# Side-chain chemistry at an antibody interface with a Streptomyces anti-sigma factor antagonist

A binder at this site must accommodate charge and hydrophobic surface side by side. The target, an anti-sigma factor antagonist from Streptomyces, presents the helical residues R121, R125 and E128 alongside L124 and the loop residues P119 and I138. Covering the nonpolar groups risks stripping water from the charged ones, which then need other partners.

Target sequence: MCVASVARVAIRPRTYGGRTGEEEPRVQEPQDSEDGSERITVDAQGSVTVVRPYGEMDIVRAPAFRQALHDALTTEPRPTSVVVDLHHLAFCDSSGLNALLTARILAAEAGQDLRLAGPRRQFLRLLEMTGASDLFPIDQAPPF

Starting antibody Fv: VH: QVQLQQPGAELVKPGASVKLSCKASGYTFTNYAIHWVKQRPGHGLEWIGEINLKYGLINYNEKIQKKATLTADKSSSTAFMQLSSLTSEDSAVYYCARMPLVDFPTVWGAGTTVTVSS VL: DILLTQSPAILSVSPGERVSFSCRASQSIDDDLHWYQQRTNGSPRLLIKYASILASGIPSRFSGSGSGTDFTLSINSVESEDIANYYCQQDLENPLTFGSGTKLEIK

Co-folded model of the target and the binder:
């Protein structure tokens, strides 16, 4: 099955392969989070808001991501466009994608654009495996 | 048959630029990324970058000096890599390739040998 | 960058022998590891994708195993046409990287 085969490759749960293991310039304190890796930043200029998740997006972090996206879309004055800058997101699972899909619905209901920018290789594989390749406009980079 | 066709050789002068072509056939050109890989004699394989036609994204190897500019012409199903400010260290074989996917063919071009000669 | 270390640099075996190639990643790459064969004057040819999946058209004497950081390519009965360089390559993250290769020689 094409989708199942892609899932085995494209989606890697955080527990698969031990990616959370660390042998580099990080250590241990808060579990899967290291200096700034839990960060989601939100910046607005004019009618555009950019949401920047950092690190790895998983089931633990997805609620905060969903809330950040919701707040970006609904905080007055509402932007005409919200851009999710994925350049700093090294890993995303289905819970992170579901947050984006929920935000897409909310944006469409309000006549707002929801766009992705700078997705990394792992995220593109997630889109392909889940059949979501055509659901988001994708830019090379955020506007700022 | 899925194929990536590359010219066999290019001879260029130091300081010049060259534009290498990679013509795709046998598949939907705009659905897949084209990758470029450099191989110098006696050296291994070095990834230069990719142009992902499905999403309109271009990524370069940030560890190496920027020499390459990747483009594509959808009407001719051809990807291009322009190399600029050539030196003898740029003499190499340059491959274009579609990298592995679970359910789709992997293909490498035969490579273009670039010789930078004064 | 994810460094791939291949060992040994040269394997010298007799026809019919089993041979194994080693590739170690500097960090976990799950199963995002591919194996290529490159004969003299040839382009790379995919043998194994995603650590263990045999590529289309590749003889069943080739196999791959491993995950995380340690990966092995095996040929269960070497044939003379297997004389080549063998490379591992990861595509978990950019930049894509290749191992330095292992040359297979037949005695």
């Amino acid at each position: 099955m094409c989708v199942a085969s892609v899932a085995r490759v494209a989606i890697r749960p955080r527990t698969y392969g031990g990616r959370t293991g660390e042998e580099e310039p990080r250590v241990q304190e808060p579990q899967d989070s290291e200096d700034g890796s839990e960060r989601i930043t939100v910046d607005a200029q004019g009618s555009v808001t950019v949401v920047r998740p950092y690190g790895e997006m998983d089931i633990v972090r997805a609620p905060a991501f969903r809330q950040a996206l919701h707040d970006a879309l609904t905080t007055e004055p509402r932007p005409t466009s919200v851009v999710v800058d994925l350049h700093h997101l090294a890993f995303c699972d289905s819970s992170g994608l579901n947050a984006l899909l929920t935000a897409r619905i909310l944006a469409a209901e309000a006549g707002q654009d929801l766009r992705l920018a700078g997705p990394r290789r792992q995220f593109l594989r997630l889109l392909e495996m889940t059949g979501a390749s055509d659901l988001f406009p994708i830019d090379q980079a955020p506007p700022f | 048959q899925v194929q990536l066709q590359q010219p066999g050789a290019e001879l260029v002068k130091p300081g010049a630029s060259v534009k290498l072509s990679c013509k795709a056939s046998g598949y939907t050109f705009t659905n897949y990324a084209i990758h470029w890989v450099k191989q110098r004699p006696g050296h291994g394989l070095e990834w230069i970058g990719e142009i992902n036609l499905k999403y309109g994204l271009i990524n370069y190897n940030e560890k190496i000096q920027k020499k390459a500019t990747l483009t594509a012409d959808k009407s001719s199903s051809t990807a291009f890599m322009q190399l600029s400010s050539l030196t003898s260290e740029d003499s190499a074989v340059y491959y274009c390739a579609r990298m592995p996917l679970v359910d789709f063919p992997t293909v490498w071009g035969a490579g273009t040998t670039v010789t930078v000669s004064s | 960058d994810i460094l791939l270390t291949q060992s040994p640099a040269i394997l010298s075996v007799s026809p019919g022998e089993r041979v194994s190639f080693s590739c170690r990643a500097s960090q976990s790459i799950d199963d995002d590891l591919h194996w290529y064969q490159q004969r003299t004057n040839g382009s790379p040819r995919l043998l194994i994708k995603y650590a263990s999946i045999l590529a289309s058209g590749i003889p069943s004497r080739f196999s791959g195993s491993g995950s995380g950081t340690d990966f092995t390519l095996s040929i269960n009965s070497v044939e003379s046409e297997d004389i080549a360089n063998y490379y591992c390559q990861q595509d978990l993250e950019n930049p894509l990287t290749f191992g330095s290769g292992t040359k297979l020689e037949i005695k």

Binder residues carry the prefix H: or L: for the heavy or light chain, target residues carry none, and numbering is sequential along each chain. All structures and outcomes here come from computation, and no affinity has been measured. Each variant is built on and compared with the reference, the best design up to that point, which is initially the starting Fv.

## V to A at position H:102 and N to L at position L:94

The first variant shortens H:V102 in CDR-H3, which grazes S5, and replaces L:N94 in CDR-L3, which hydrogen bonds to R121. It scores far below the reference, and no reliable binding pose emerges. Leucine cannot reproduce the side-chain hydrogen bonding of asparagine, but either substitution could be responsible.

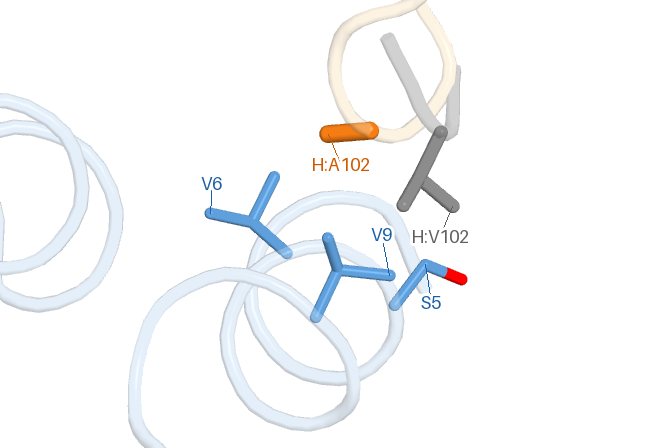
V to A at H:102, overlaid on the reference pose near S5, V6 and V9, with the old side chain gray, the new one orange and target residues blue. These views use one predicted model apiece and draw its polar contacts as dashes; the text counts only contacts that most of the models share.

## L to K at position L:92 and N to G at position L:94

Both substitutions fall in CDR-L3, where L:L92 lightly contacts R121 and R125 and L:N94 hydrogen bonds to R121. Predicted binding is greatly reduced, and the model cannot place the antibody with confidence. Lysine may be repelled by the arginines, while glycine removes a polar side chain and may loosen the loop.

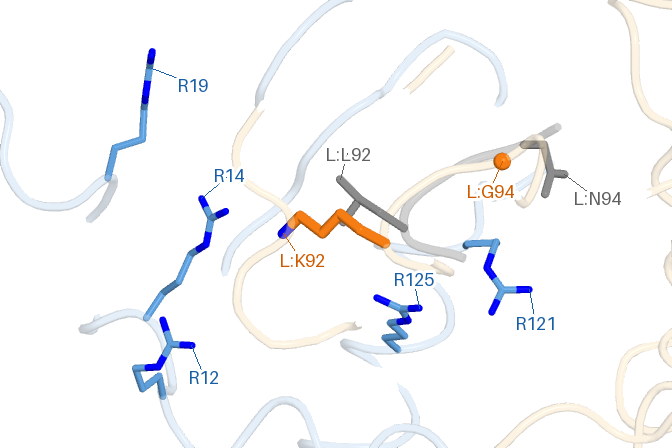
L to K at L:92 and N to G at L:94, with R12, R121 and R125 among the residues drawn.

## D to N at position H:103

H:D103, which rests against C2, becomes its neutral amide counterpart. This small change is predicted to be severely damaging, leaving the pose uncertain. The lost charge may matter against an arginine-rich site, although the contact with C2 does not explain the result.

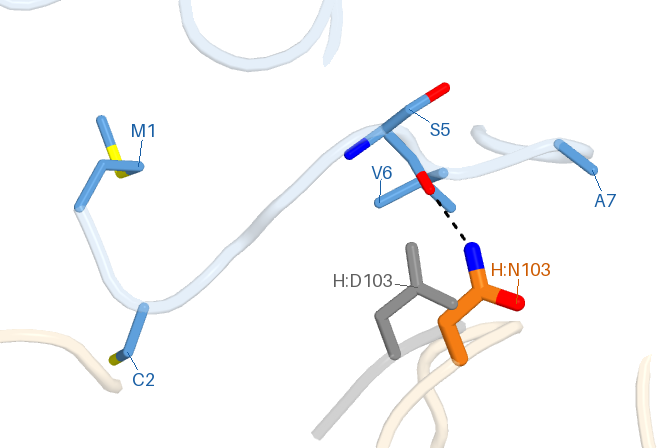
D to N at H:103, shown with M1, C2, S5, V6 and A7.

## D to N at position H:103 and D to Y at position L:32

The same substitution of H:D103, beside C2, is now paired with replacement of L:D32, a CDR-L1 residue that forms a salt bridge with R125. The variant scores above the reference and takes its place, carrying both substitutions forward.

In a shifted pose, L:Y32 lies against R125 and hydrogen bonds to the backbone of A10, while H:N103 has no persistent contact. Because H:N103 alone scores poorly, the tyrosine accounts for the recovery in this background. Its ring probably offers arginine a broad surface at a smaller desolvation cost than a carboxylate.

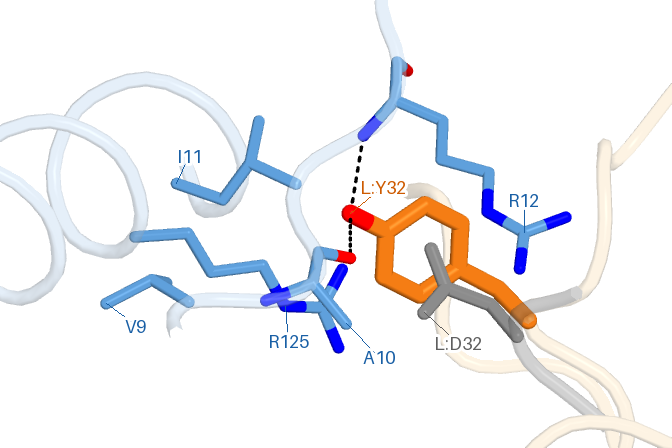
D to Y at L:32, shown with V9, A10, I11, R12 and R125.

## N to T at position H:52 and N to D at position L:94

Threonine replaces H:N52, a CDR-H2 residue at the edge of L124, and aspartate replaces L:N94, the hydrogen-bond partner of R121. The predicted effect is strongly negative.

L:D94 does form a salt bridge with R121, but the pose shifts, H:T52 keeps no regular contact, and H:Y55 loses its hydrogen bond to S133. Either substitution might cause this displacement, and the added ion pair does not make up for the combined changes.

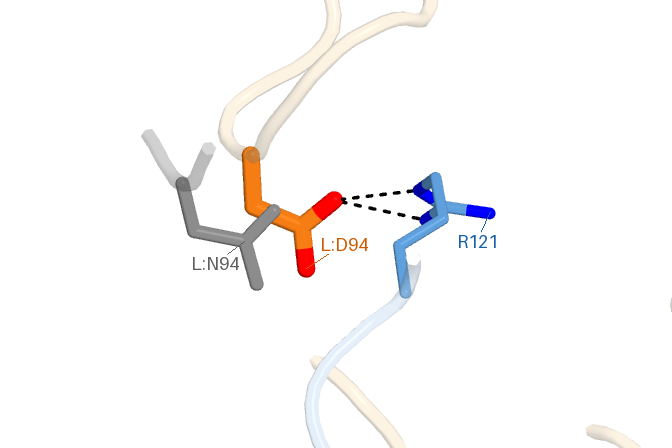
N to D at L:94, shown with R121.

## Y to F at position H:55 and V to A at position H:102

H:Y55 packs against L124, E128, S133 and I138 and hydrogen bonds to E128 and S133, whereas H:V102 now has no consistent target contact. With phenylalanine and alanine in their places, the variant scores well below the reference and yields no dependable pose. Removing the hydroxyl plausibly leaves polar target groups covered but unpaired, though the alanine may also contribute.

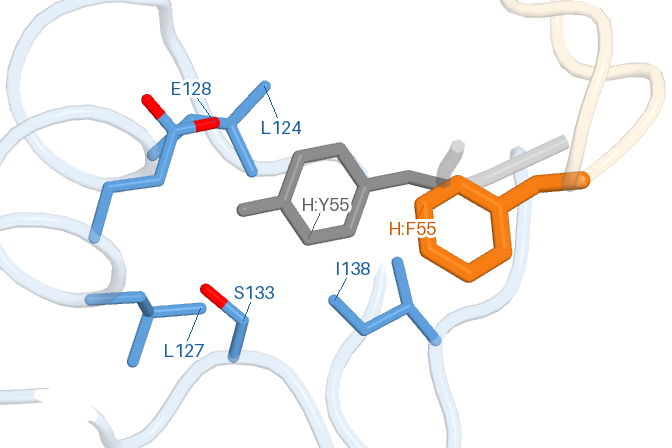
Y to F at H:55, overlaid on the reference pose with L124, L127, E128, S133 and I138.

## V to A at position H:102 and Y to L at position L:32

Alanine again replaces the non-contacting H:V102, and leucine replaces L:Y32, which engages R125 and the A10 backbone. Predicted binding falls sharply.

The antibody adopts a different pose, with H:A102 against G118 and R120 and L:L32 against H88. H:A102 has now appeared repeatedly in poorly scoring variants, which suggests that valine helps shape CDR-H3, but the alanine is never tested alone.

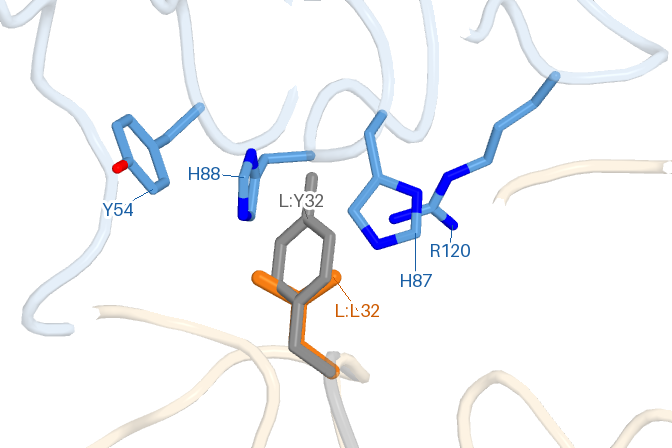
Y to L at L:32, with the old binder overlaid on the new pose near Y54, H87, H88 and R120.

## E to A at position H:50

This substitution removes the carboxylate of H:E50, which forms a salt bridge from CDR-H2 to R121. It is predicted to be highly damaging. The antibody binds in another arrangement in the model, and H:A50 finds no stable partner. As the only change, it suggests that this ion pair helps fix the orientation of the Fv.

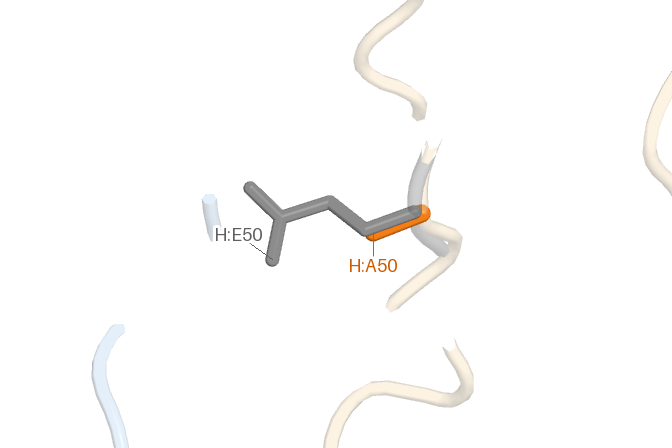
E to A at H:50, with the old binder overlaid on the new pose and no target residue near enough to draw.

## Y to F at position H:55 and L to N at position H:57

H:Y55, which hydrogen bonds to E128 and S133, loses its hydroxyl, and H:L57, which contacts P119, L124, I138 and Q140, becomes polar. The variant scores far below the reference, without a well-defined pose. The pair probably mismatches the surface in both directions, removing polarity where it is used and adding it over a largely hydrophobic patch. The separate effects are unresolved.

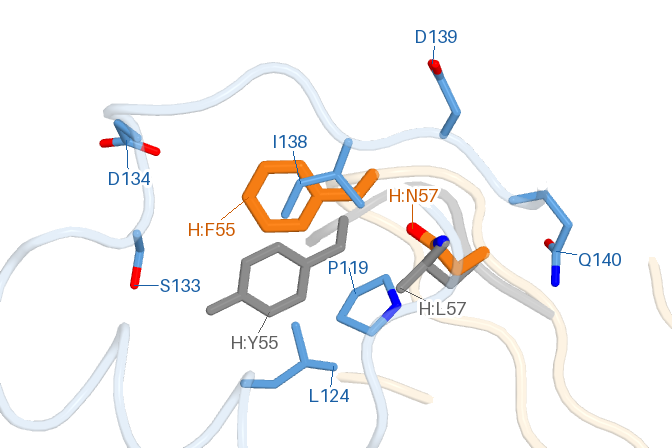
Y to F at H:55 and L to N at H:57, overlaid on the reference pose near P119, L124, S133, I138 and Q140.

## P to E at position H:105

Glutamate replaces H:P105, a CDR-H3 residue with no sustained target contact. Predicted binding is improved, and this variant becomes the reference.

H:E105 likewise makes no steady contact, but the pose shifts. H:L101 now packs against R121 and L124 and makes a backbone hydrogen bond with R125, while L:N94 gives up its hydrogen bond to R121. Releasing the proline constraint may let the loop settle onto the helix, and the negative charge may help at longer range.

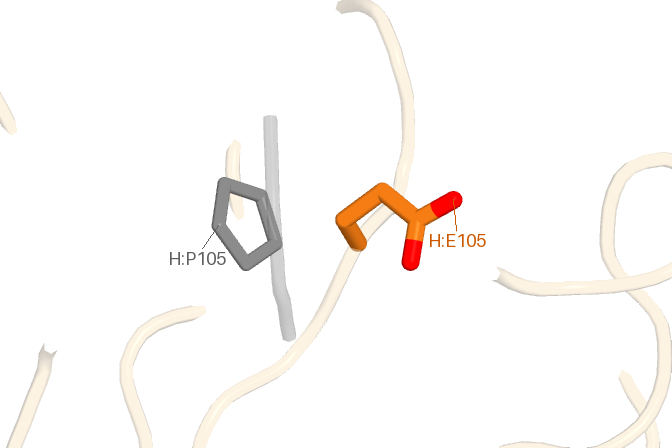
P to E at H:105, with the old binder overlaid on the new pose and no target residue within drawing range.

## N to M at position H:103 and N to Y at position L:94

Larger side chains replace H:N103, which has no regular contact, and L:N94, which now simply rests on R121. The predicted effect is negative and large.

H:M103 remains without a partner, L:Y94 still lies against R121, and L:E93 gains contact with R120. These contacts do not explain the decline, which cannot be assigned to either substitution.

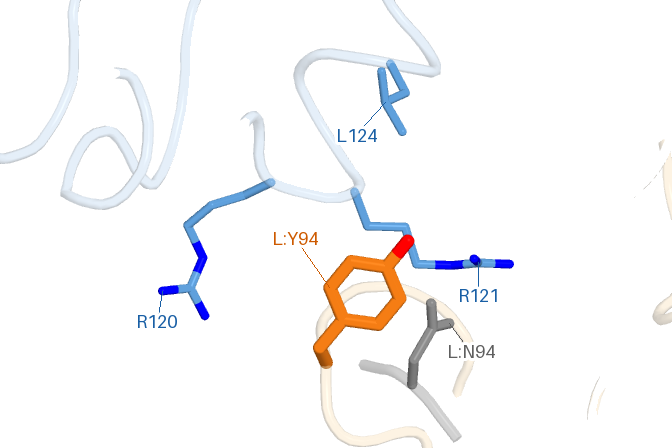
N to Y at L:94, shown with R120, R121 and L124.

## E to W at position H:50

H:E50, still paired with R121, is exchanged for a bulky aromatic residue. Predicted binding is drastically reduced, and no credible pose is found. Although tryptophan can stack on arginine, it may not fit here. Since alanine also scores poorly, loss of the carboxylate is the simplest shared explanation.

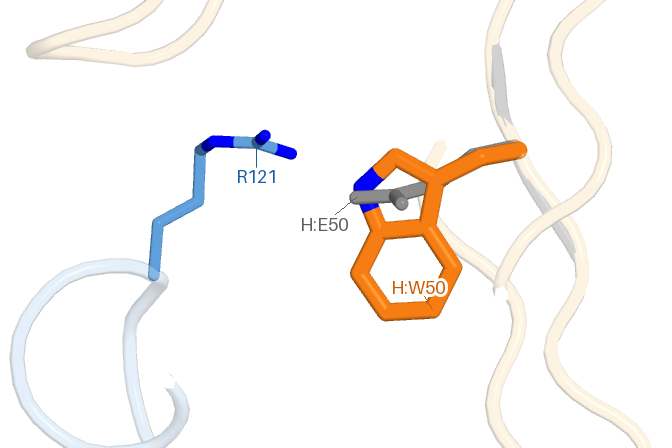
E to W at H:50, overlaid on the reference pose with R121.

## L to K at position H:57

Lysine replaces H:L57, which now sits against P119, I138 and Q140. The variant scores far below the reference, and its placement is unresolved. Burying a charge against proline and isoleucine is likely to be costly. Together with the earlier asparagine variant, this points to a need for nonpolar packing.

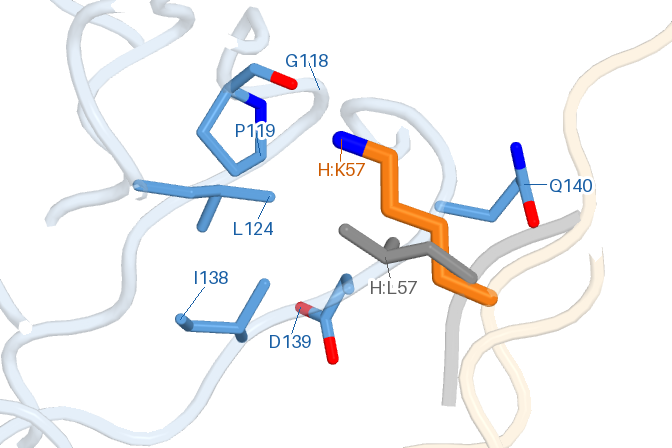
L to K at H:57, overlaid on the reference pose near P119, L124, I138 and Q140.

## D to S at position L:30 and Y to L at position L:32

In CDR-L1, serine replaces L:D30, which only brushes P13, and leucine replaces L:Y32, which now contacts R125 without the bond to A10. The pair is predicted to be tolerated, scoring about level with the reference, which is retained.

L:S30 has no lasting contact, and L:L32 takes over the packing on R125. Nonpolar bulk therefore seems sufficient in this background. The earlier poor result with L:L32 may reflect the accompanying H:A102 or the different reference.

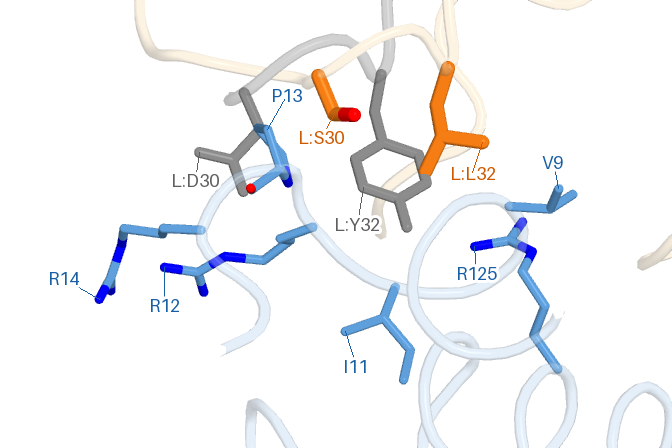
D to S at L:30 and Y to L at L:32, shown with R12, P13, R14 and R125 among nearby residues.

## I to V at position H:58

H:I58, whose backbone hydrogen bonds to Q140, is shortened by a methylene group. Predicted binding is essentially unchanged, and the substitution is not carried forward. H:V58 keeps the bond, as expected when a main-chain interaction is supported by a similar beta-branched residue.

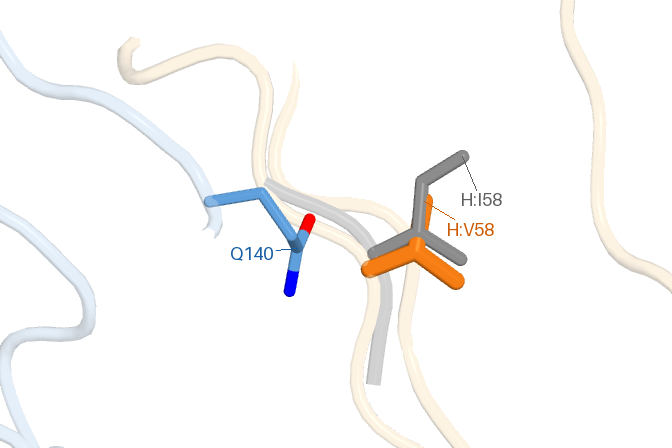
I to V at H:58, shown with Q140.

## D to S at position L:91 and L to H at position L:92

Serine replaces L:D91, which forms salt bridges and backbone hydrogen bonds with R121 and R125, and histidine replaces L:L92, which makes a backbone hydrogen bond with R125. The pair is predicted to be very damaging, and the model settles on no trustworthy pose. Losing the charge shared by both arginines is the likelier cause, though histidine could also disturb the loop.

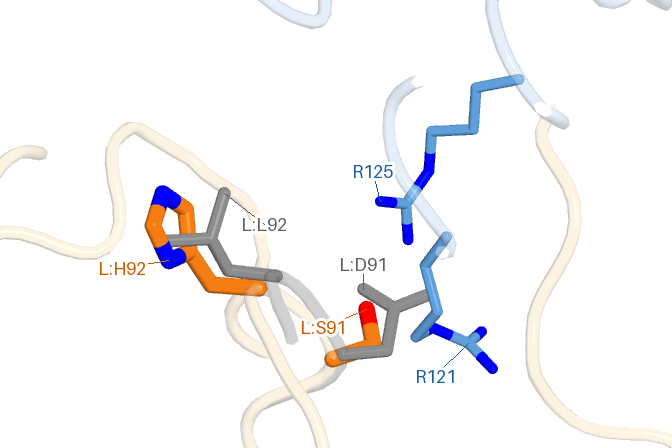
D to S at L:91 and L to H at L:92, overlaid on the reference pose with R121 and R125.

## The resulting design

The best design combines D to N at H:103, D to Y at L:32 and P to E at H:105. It scores far above the starting Fv, and its interface is predicted with confidence.

Final sequence: VH: QVQLQQPGAELVKPGASVKLSCKASGYTFTNYAIHWVKQRPGHGLEWIGEINLKYGLINYNEKIQKKATLTADKSSSTAFMQLSSLTSEDSAVYYCARMPLVNFETVWGAGTTVTVSS VL: DILLTQSPAILSVSPGERVSFSCRASQSIDDYLHWYQQRTNGSPRLLIKYASILASGIPSRFSGSGSGTDFTLSINSVESEDIANYYCQQDLENPLTFGSGTKLEIK

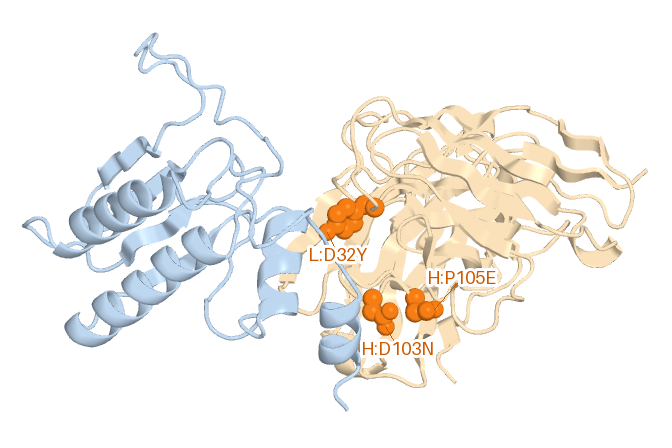
The final complex, with the target pale blue, the binder pale orange and side chains that differ from the start as orange spheres.

## What the target asks of a binder

The predictions favor carboxylates at H:50, facing R121, and at L:91, between R121 and R125, with the more direct evidence at H:50. They also favor nonpolar cover for these arginines: H:L101 spans R121, L124, R125 and E128, H:V102 meets R125 and E128, and L:L96 lies against R121. Tyrosine at L:32 packs on R125, and leucine can do so in the final background when paired with L:S30. Glutamate is preferred to proline at H:105, apparently through an indirect effect.

In CDR-H2, the favored arrangement has H:Y55 packing on L124 and I138 while hydrogen bonding to E128 and S133, H:K54 pairing with E128, and a hydrophobic H:57 covering P119 and I138. Either isoleucine or valine serves at H:58.

The predictions argue against losing the acid at H:50 or placing a positive charge at H:57. Removing the H:55 hydroxyl or the L:91 charge, shortening H:V102 and replacing L:N94 also warrant caution, although each is tested only alongside another substitution.